# Replacements in a nanobody against Ruminobacter hydroxyacylglutathione hydrolase

The surface covered by this nanobody on Ruminobacter hydroxyacylglutathione hydrolase comprised a strand and loop region near the N terminus, a helical segment with its following loop, and a loop toward the C terminus. All structures were computed, and every effect on binding came from calculation rather than experiment.

Target sequence: MLTYITIPVGAFQENCRFLINQENGSTVICDPGDNARELYRLTEKYHLKVKAIILTHGHLDHCGGAMELARLLNVEILGPHRDDEYWLHNLDMQASMFGLESRPPLTPHRYLEDGEVLDIPDIGEKILVLHCPGHTPGQVCFYFKESGILLSGDVLFAGSVGRSDFPKGDPEQLISSIRNKLMILPDETRVLPGHGGESTIGEEKRENPYINGYFG

Starting nanobody: QVQLQESGGGLVQAGGSLRLSCAVSGSISSRSPMGWYRQAPGKQREFVASISSTGITAYRDSVKGRFTISRDNAKNTVYLQMNSLKPEDTAVYYCNAGWLSGRYRPDGESYWGQGTQVTVSS

The predicted pose of the binder on its target:
């Protein structure tokens, strides 16, 4: 059973997540969007054995600290899907758009594919990768079946959905991804989004107006 | 309609302090992040500070330790306390709601105030 720590980082208050095997301290870090040195100090403070960094998508607020953190930890960056290569290679343009400091382009050690199962050493469970485009073309979600956790990035939020008005966004595709890939998960699955608070798949099925047909 | 009104700018000597306020009128989700941005003549608008609905803050590196963002949800107001001001802090300061949000919004817009001038003399 994994536990998690949520650390909001950067101007966007993006939820960086540490997924921790409490039995041995082995850890996967999801979406270290900023504050790499502070995140690194936390891994040392808690004696965590970080095994990999995983990325949901190529927007700056989710990956802007990943290269520096990966170097500090000597770990690989996995994901997102290759369809986000455009965004990953244009982090400087994204920073300029939001008045933030420049970032060099990011090339992950490996892109991820829909349906892929990650078996990261000592984490204690396998991770299902779900390609859920719409917010970005290459967005993935990470499903931890044994722990009942979904890292949803910017696909599904508590009571809302991701925006799709940035370049390469597709609102129909986003809703299709949610309905076909996420709403089929067990109702008790905890949804840990890139921004804001958590919820469950069951709550979103019942109450999310963008999913239950209230707003279409 | 959501309207944001900045106040508290002015002329101050280097090393001095100012406190900016951003009054929010109209209906806005208490879950929206709020931020302060600034724009000096001839430069692009740049991020200064942000605060989440639960009080978590972030700052541009050049203002860390000198500026403090806070919010009072009961008064629907966001503050920026600026200490140890430097001439390079001279800019028009803007308050924003929602621009840093990744969430879909039915109106598709973030909201900006009209700005308040801060001038720091050497």
């Amino acid at each position: 059973m994994l536990t998690y720590i949520t650390i909001p980082v950067g101007a966007f208050q993006e939820n960086c997540r540490f997924l921790i095997n409490q039995e041995n301290g082995s850890t996967v870090i999801c979406d270290p969007g900023d504050n790499a040195r502070e995140l690194y100090r936390l891994t040392e403070k808690y004696h965590l054995k970080v095994k990999a960094i995983i990325l949901t998508h190529g927007h700056l607020d989710h990956c802007g600290g990943a290269m520096e953190l990966a170097r500090l930890l000597n770990v690989e960056i996995l994901g997102p899907h290759r369809d986000d290569e455009y965004w990953l290679h244009n982090l400087d343009m994204q920073a300029s758009m939001f008045g933030l400091e420049s970032r060099p382009p990011l090339t992950p050690h490996r892109y991820l594919e829909d349906g892929e199962v990650l078996d990261i050493p000592d984490i204690g469970e396998k991770i299902l990768v779900l390609h859920c485009p719409g917010h970005t073309p290459g967005q993935v979600c990470f499903y931890f079946k044994e722990s009942g956790i979904l890292l949803s990035g910017d696909v599904l939020f508590a009571g809302s959905v991701g925006r799709s008005d940035f370049p390469k966004g597709d609102p129909e595709q986003l809703i299709s991804s949610i309905r076909n890939k996420l709403m089929i998960l067990p109702d008790e699955t905890r949804v840990l989004p890139g921004h804001g608070g958590e919820s469950t798949i069951g709550e979103e099925k019942r109450e999310n107006p963008y999913i239950n047909g209230y707003f279409g | 309609q959501v309207q944001l009104q900045e106040s508290g700018g002015g002329l101050v000597q280097a090393g001095g302090s100012l406190r900016l306020s951003c009054a929010v009128s109209g209906s806005i989700s208490s879950r929206s992040p709020m931020g302060w941005y600034r724009q000096a003549p001839g430069k692009q608008r740049e991020f200064v500070a942000s605060i989440s609905s639960t009080g978590i803050t972030a700052y541009r590196d050049s203002v860390k330790g000198r500026f403090t963002i806070s919010r009072d949800n009961a008064k629907n107001t966001v503050y920026l306390q600026m200490n140890s001001l430097k001439p390079e802090d001279t800019a028009v300061y803007y308050c924003n709601a929602g621009w840093l949000s990744g969430r879909y919004r039915p109106d598709g817009e973030s909201y900006w105030g009209q700005g308040t001038q801060v001038t720091v003399s050497s």

Residues were numbered sequentially along each chain, not by an antibody scheme. Each variant was made from, and compared with, the baseline, meaning the best design up to that point.

## G102E

G102, in the binder's CDR3, formed a backbone-to-backbone hydrogen bond with target R163. With glutamate swapped in, the nanobody ended up a weaker predicted binder. No reliable pose emerged. Glycine adopts conformations that other residues resist, so a charged side chain may have strained or crowded the loop.

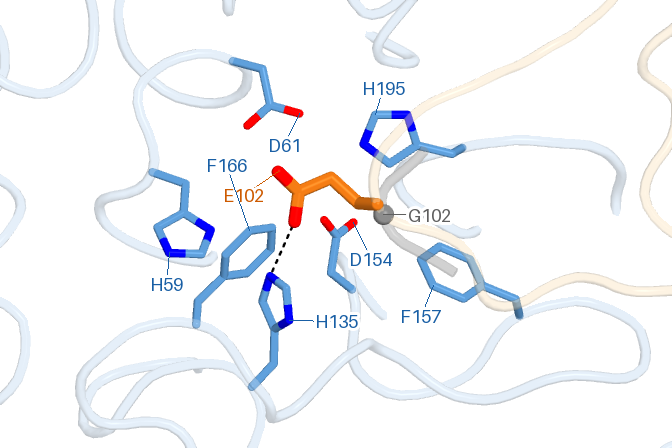
G102E near target H59, D61, H135, D154 and H195, with the old side chain gray, the new one orange and target residues blue. The close-ups each come from a single predicted structure, whose polar contacts are dashed; some don't hold up in repeat predictions, and the text doesn't count them.

## Y104V

Binder Y104, also in CDR3, packed against target V161 and Y210 and shared a backbone hydrogen bond with V161. Valine, when placed in the baseline, shifted predicted binding very unfavorably. The complex could not be modelled with confidence. Although hydrophobic, valine probably lacked the reach of the ring.

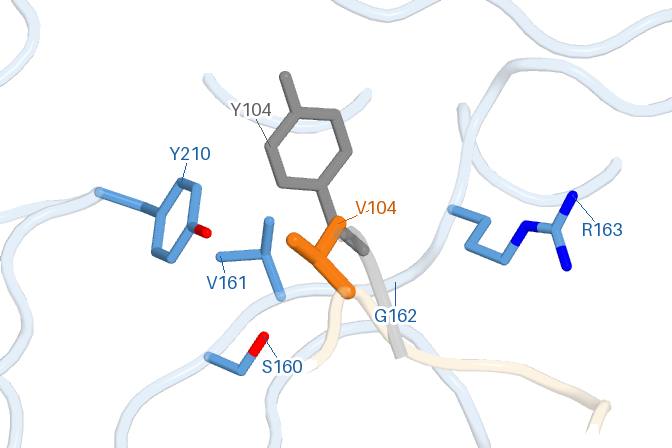
Y104V with target V161, R163 and Y210.

## Y104Q

Glutamine offered a longer, polar substitute for the tyrosine lying against target V161 and Y210. Incorporating it greatly reduced predicted affinity and left the pose uncertain. A flexible amide was presumably a poor stand-in for a broad aromatic face.

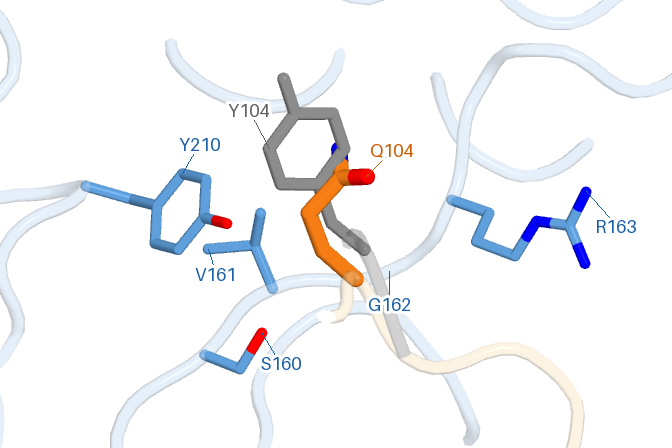
Y104Q alongside target V161, R163 and Y210.

## G98P

Binder G98, in CDR3, only grazed target R163. Swapping in proline gave a weaker predicted binder with no dependable placement. So little contact could hardly explain the loss, but proline restricts the backbone, and the loop may have needed glycine's freedom or small size.

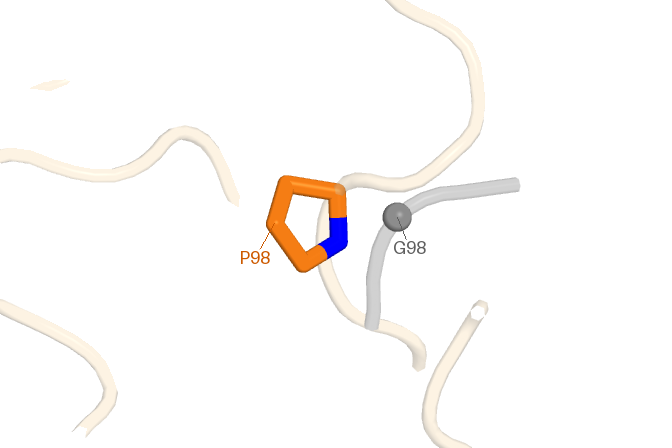
G98P, with no target residue close enough to be drawn.

## A58G

Binder A58, in CDR2, rested against target G10. Glycine at this position moved predicted binding sharply for the worse, and the binder's location became unclear. Because a target glycine has no side chain, the alanine methyl may have filled the space against its backbone.

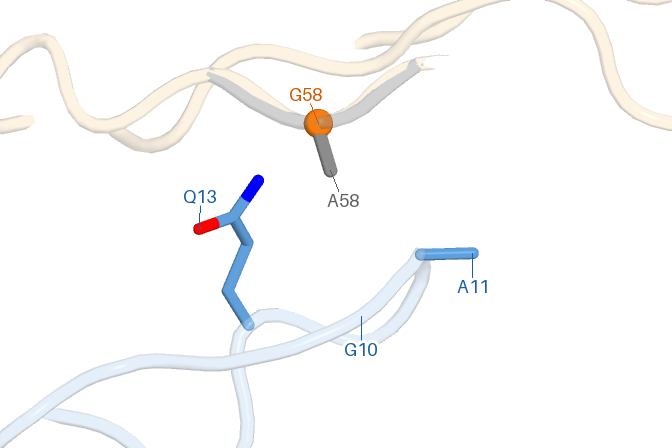
A58G laid onto the earlier design's pose, with target G10, A11 and Q13.

## Y104S

Serine kept a hydroxyl at binder position 104 but removed the ring that met target V161 and Y210. Incorporating it reduced predicted affinity, again without a trustworthy pose. All three substitutes lacked the ring, suggesting that aromatic packing mattered. The contacts did not explain why serine cost less than valine or glutamine.

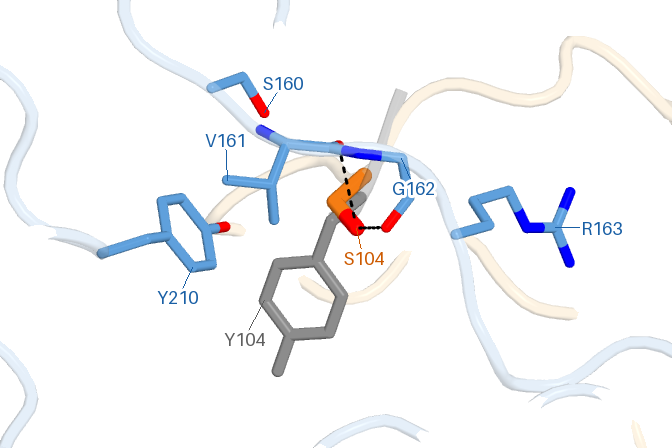
Y104S beside target S160, V161 and Y210.

## W99R

Binder W99, in CDR3, packed against F98 of the target's helical segment. With arginine swapped in, the nanobody was predicted to bind far more weakly. No convincing complex was obtained. Loss of the aromatic pairing was a likely cause, and positive charge near target R163 may have added to it.

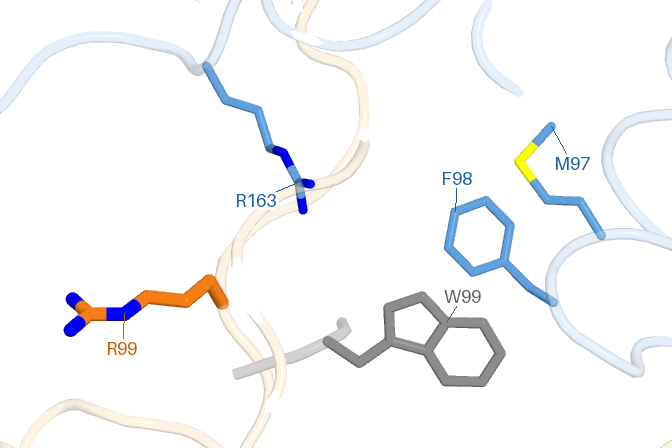
W99R laid onto the earlier design's pose, with target M97, F98 and R163.

## R103N

Binder R103, in CDR3, lay against target F157 and hydrogen-bonded to the backbone of A158. Asparagine, when placed in the baseline, shifted predicted binding unfavorably. Its contacts could not be assigned reliably. Asparagine can donate hydrogen bonds, but was perhaps too short to serve both partners.

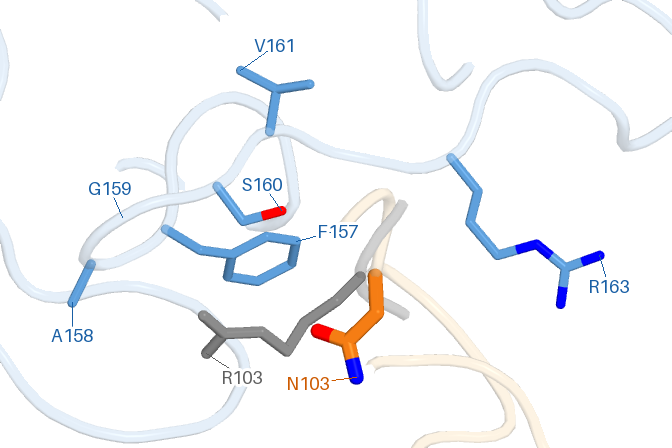
R103N with target F157, A158 and S160.

## T57Y

Binder T57, in CDR2, had only marginal contact with target Q13. Incorporating tyrosine lowered predicted affinity and gave no settled pose. The original contact offered little explanation, although replacing a strand-favoring, branched residue with a large ring could have disturbed its neighbors.

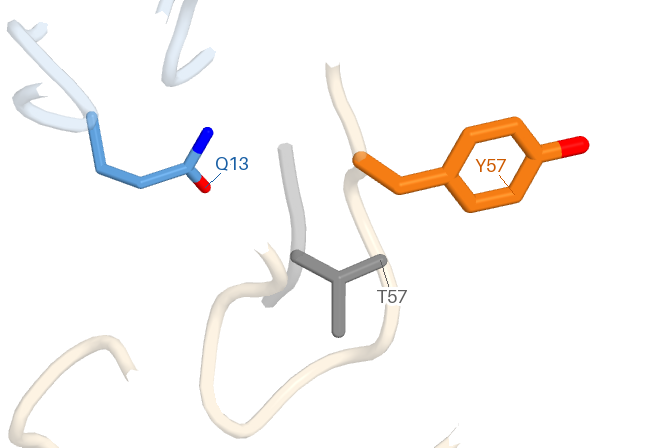
T57Y near target Q13.

## I51H

Binder I51, another CDR2 residue, likewise just brushed target Q13. Swapping in histidine produced a much weaker predicted binder whose docking was unresolved. This isoleucine usually faces a nanobody's core, so a polar ring may have unsettled the support for binder S50 and S52.

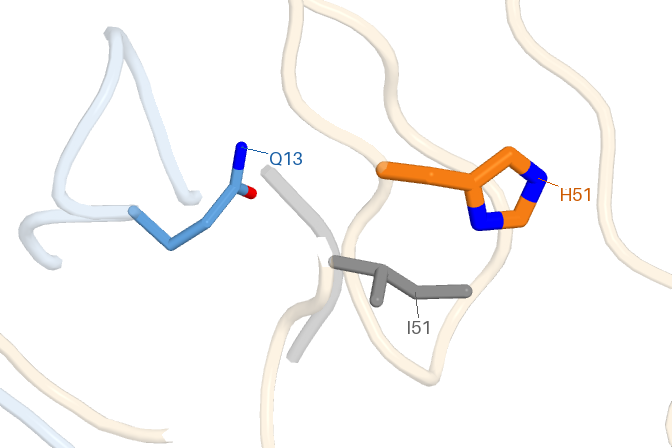
I51H near target Q13.

## R103L

Leucine supplied a purely hydrophobic side chain where binder R103 had met target F157 and the A158 backbone. Placed in the baseline, it worsened predicted binding, and no arrangement was well supported. Since asparagine had also scored below arginine, the position seemed to need length and hydrogen bonding together.

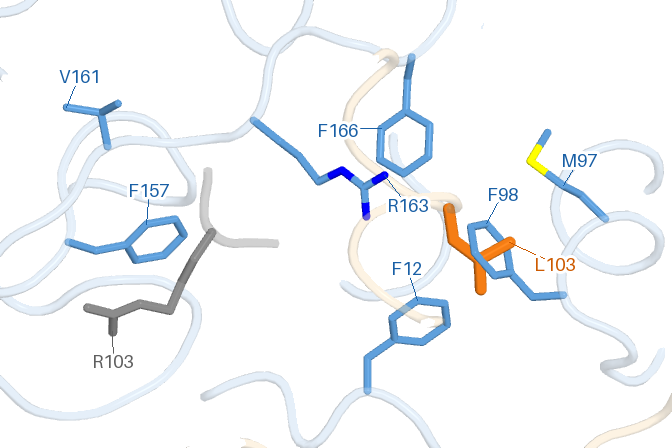
R103L laid onto the earlier design's pose, with target F157, V161 and R163.

## S50G

Binder S50, in CDR2, hydrogen-bonded to target Q13 and to the backbone of A11. Incorporating glycine cut predicted affinity steeply. The resulting pose was too uncertain to interpret, but removing the hydroxyl probably left these polar target groups without a partner.

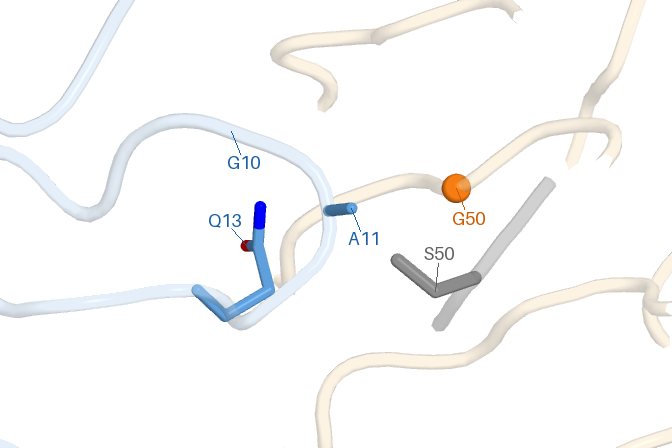
S50G with target G10, A11 and Q13.

## G98Y

Tyrosine introduced a large ring at binder G98, which had scarcely reached target R163. The swap left a far weaker predicted binder with no credible pose. Together with proline, it suggested that CDR3 had little room here or depended on a conformation suited to glycine.

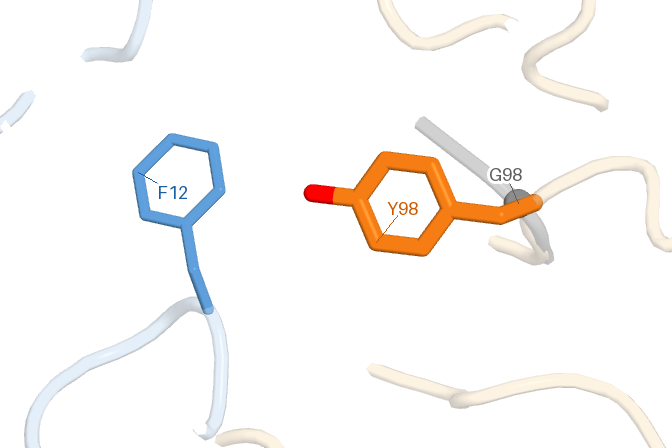
G98Y laid onto the earlier design's pose, with target F12.

## E109D

Binder E109, in CDR3, had no persistent contact with the target. Aspartate, which kept the charge on a shorter side chain, shifted predicted binding unfavorably. The complex was poorly defined, and the contacts did not account for the result.

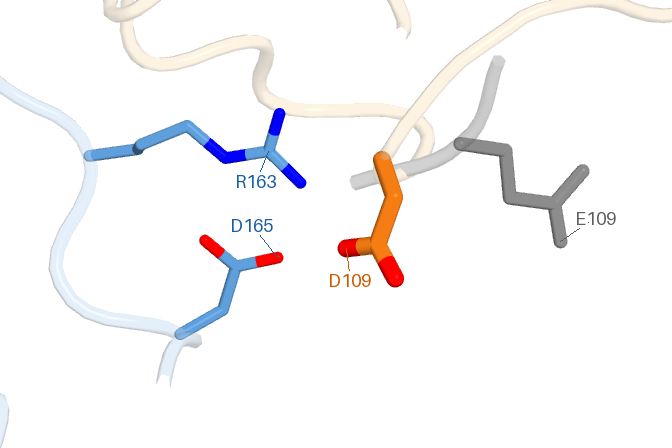
E109D near target R163 and D165.

## L100G

Binder L100, in CDR3, packed against target A11 and F12. Incorporating glycine boosted predicted affinity, and this variant became the baseline. The new G100 only skimmed target F12, D61 and F98, but packing appeared elsewhere: binder P33 against target Q13, binder R103 against target S160, and binder E109 against target R163. Removing the leucine may have let the loops settle closer, outweighing the lost hydrophobic contact.

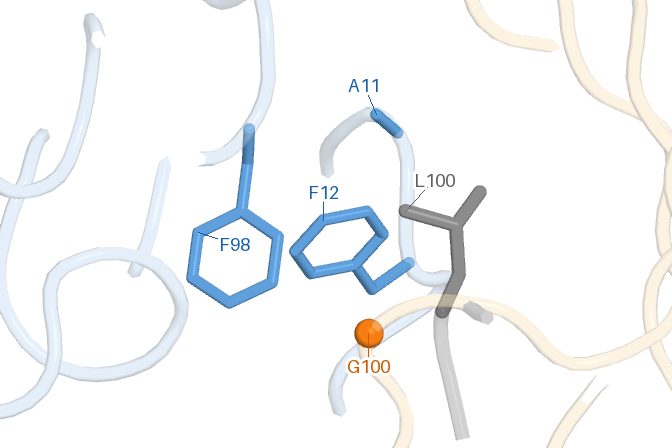
L100G with target A11, F12 and F98.

## I56Y

In the new baseline, binder I56 of CDR2 packed against target P8 and hydrogen-bonded through its backbone to Q13. With tyrosine swapped in, the nanobody ended up a much stronger predicted binder, and the replacement was carried forward with L100G. Y56 kept both interactions and also reached target I7, while binder S52 gained packing against P8. Aromatic rings sit well against proline, and the broader side chain probably covered this nonpolar strand more fully.

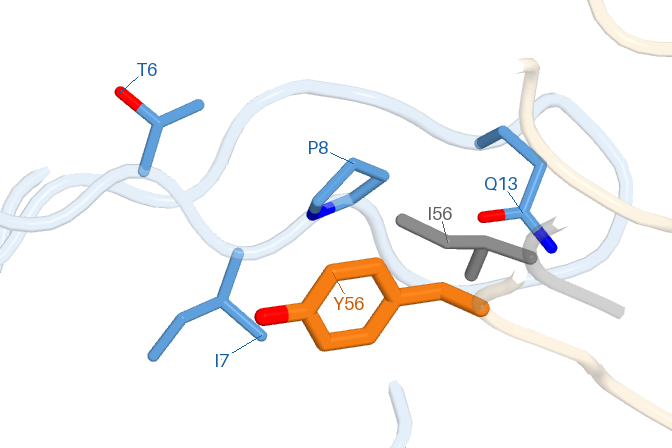
I56Y beside target T6, I7, P8 and Q13.

## A58V

Valine enlarged binder A58, which still rested on target G10. When placed in the baseline, it shifted predicted binding very unfavorably. V58 retained the G10 contact, but binder Y56 lost target I7, and binder D61 lost its packing and backbone hydrogen bond with target E101. The branched side chain may have wedged the surfaces apart. Given the glycine result, the space appeared to suit a single methyl.

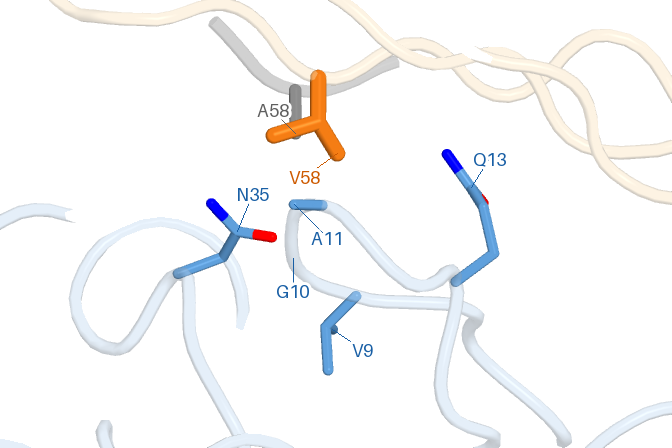
A58V with target V9, G10, A11 and Q13.

## R103G

Glycine removed the side chain of binder R103, which now packed against target F157 and S160 and hydrogen-bonded to the A158 backbone. Incorporating it reduced predicted affinity, so the baseline was kept.

G103 made a backbone hydrogen bond to target R163, whereas binder S101 and G102 lost theirs, and binder W99 parted from target F98. Binder Y104 gained packing against target H195, and binder P106 against target V161 and Y210. These gains evidently did not compensate. Consistent with the asparagine and leucine variants, arginine seemed to help hold CDR3 in place.

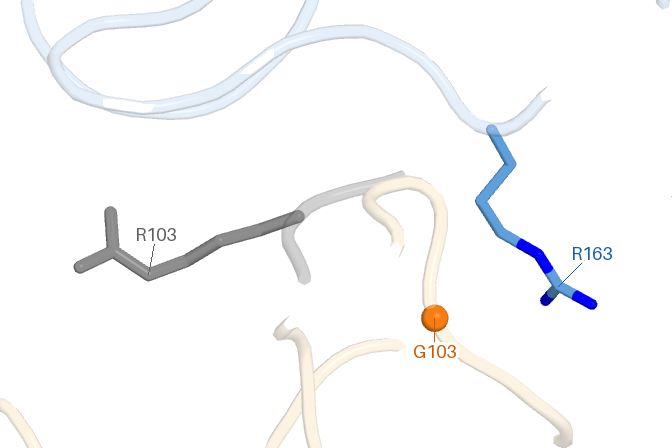
R103G and target R163, with the old binder laid onto the new pose.

## The final design

The best design overall carried I56Y and L100G. It was predicted to bind far better than the starting nanobody, with a confidently modelled interface.

Final nanobody: QVQLQESGGGLVQAGGSLRLSCAVSGSISSRSPMGWYRQAPGKQREFVASISSTGYTAYRDSVKGRFTISRDNAKNTVYLQMNSLKPEDTAVYYCNAGWGSGRYRPDGESYWGQGTQVTVSS

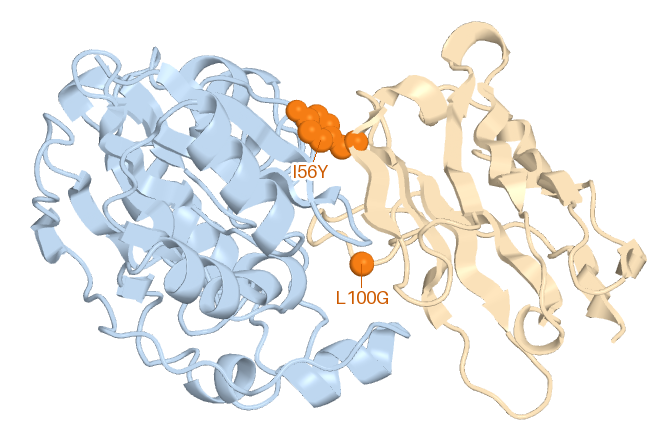
The whole final complex, with the target pale blue, the binder pale orange and side chains differing from the start as orange spheres.

## What the predictions favored on this target

Along the target's N-terminal region, the predictions favored an aromatic residue at binder position 56 over I7 and P8, a small hydroxyl at position 50 for Q13 and the nearby backbone, and alanine at position 58 against G10. Both shrinking and enlarging that alanine were costly.

In CDR3, they favored binder W99 against target F98, the long, hydrogen-bonding binder R103 against target F157, A158 and S160, and the ring of binder Y104 against target V161 and Y210. Backbone hydrogen bonds to target V161 and R163 accompanied this packing. Glycine was preferred to the alternatives tried at binder positions 98, 100 and 102.

The framework also contributed, with binder F47 against target A11 and L100 and a salt bridge from binder K64 to target E38, although no variant tested these contacts.

The predictions argued against removing the aromatic anchors, shortening binder R103 or adding bulk at the CDR3 glycines. They also disfavored the replacements tried at binder I51, T57 and E109, so slight contact with the target did not mean that a position was free to change.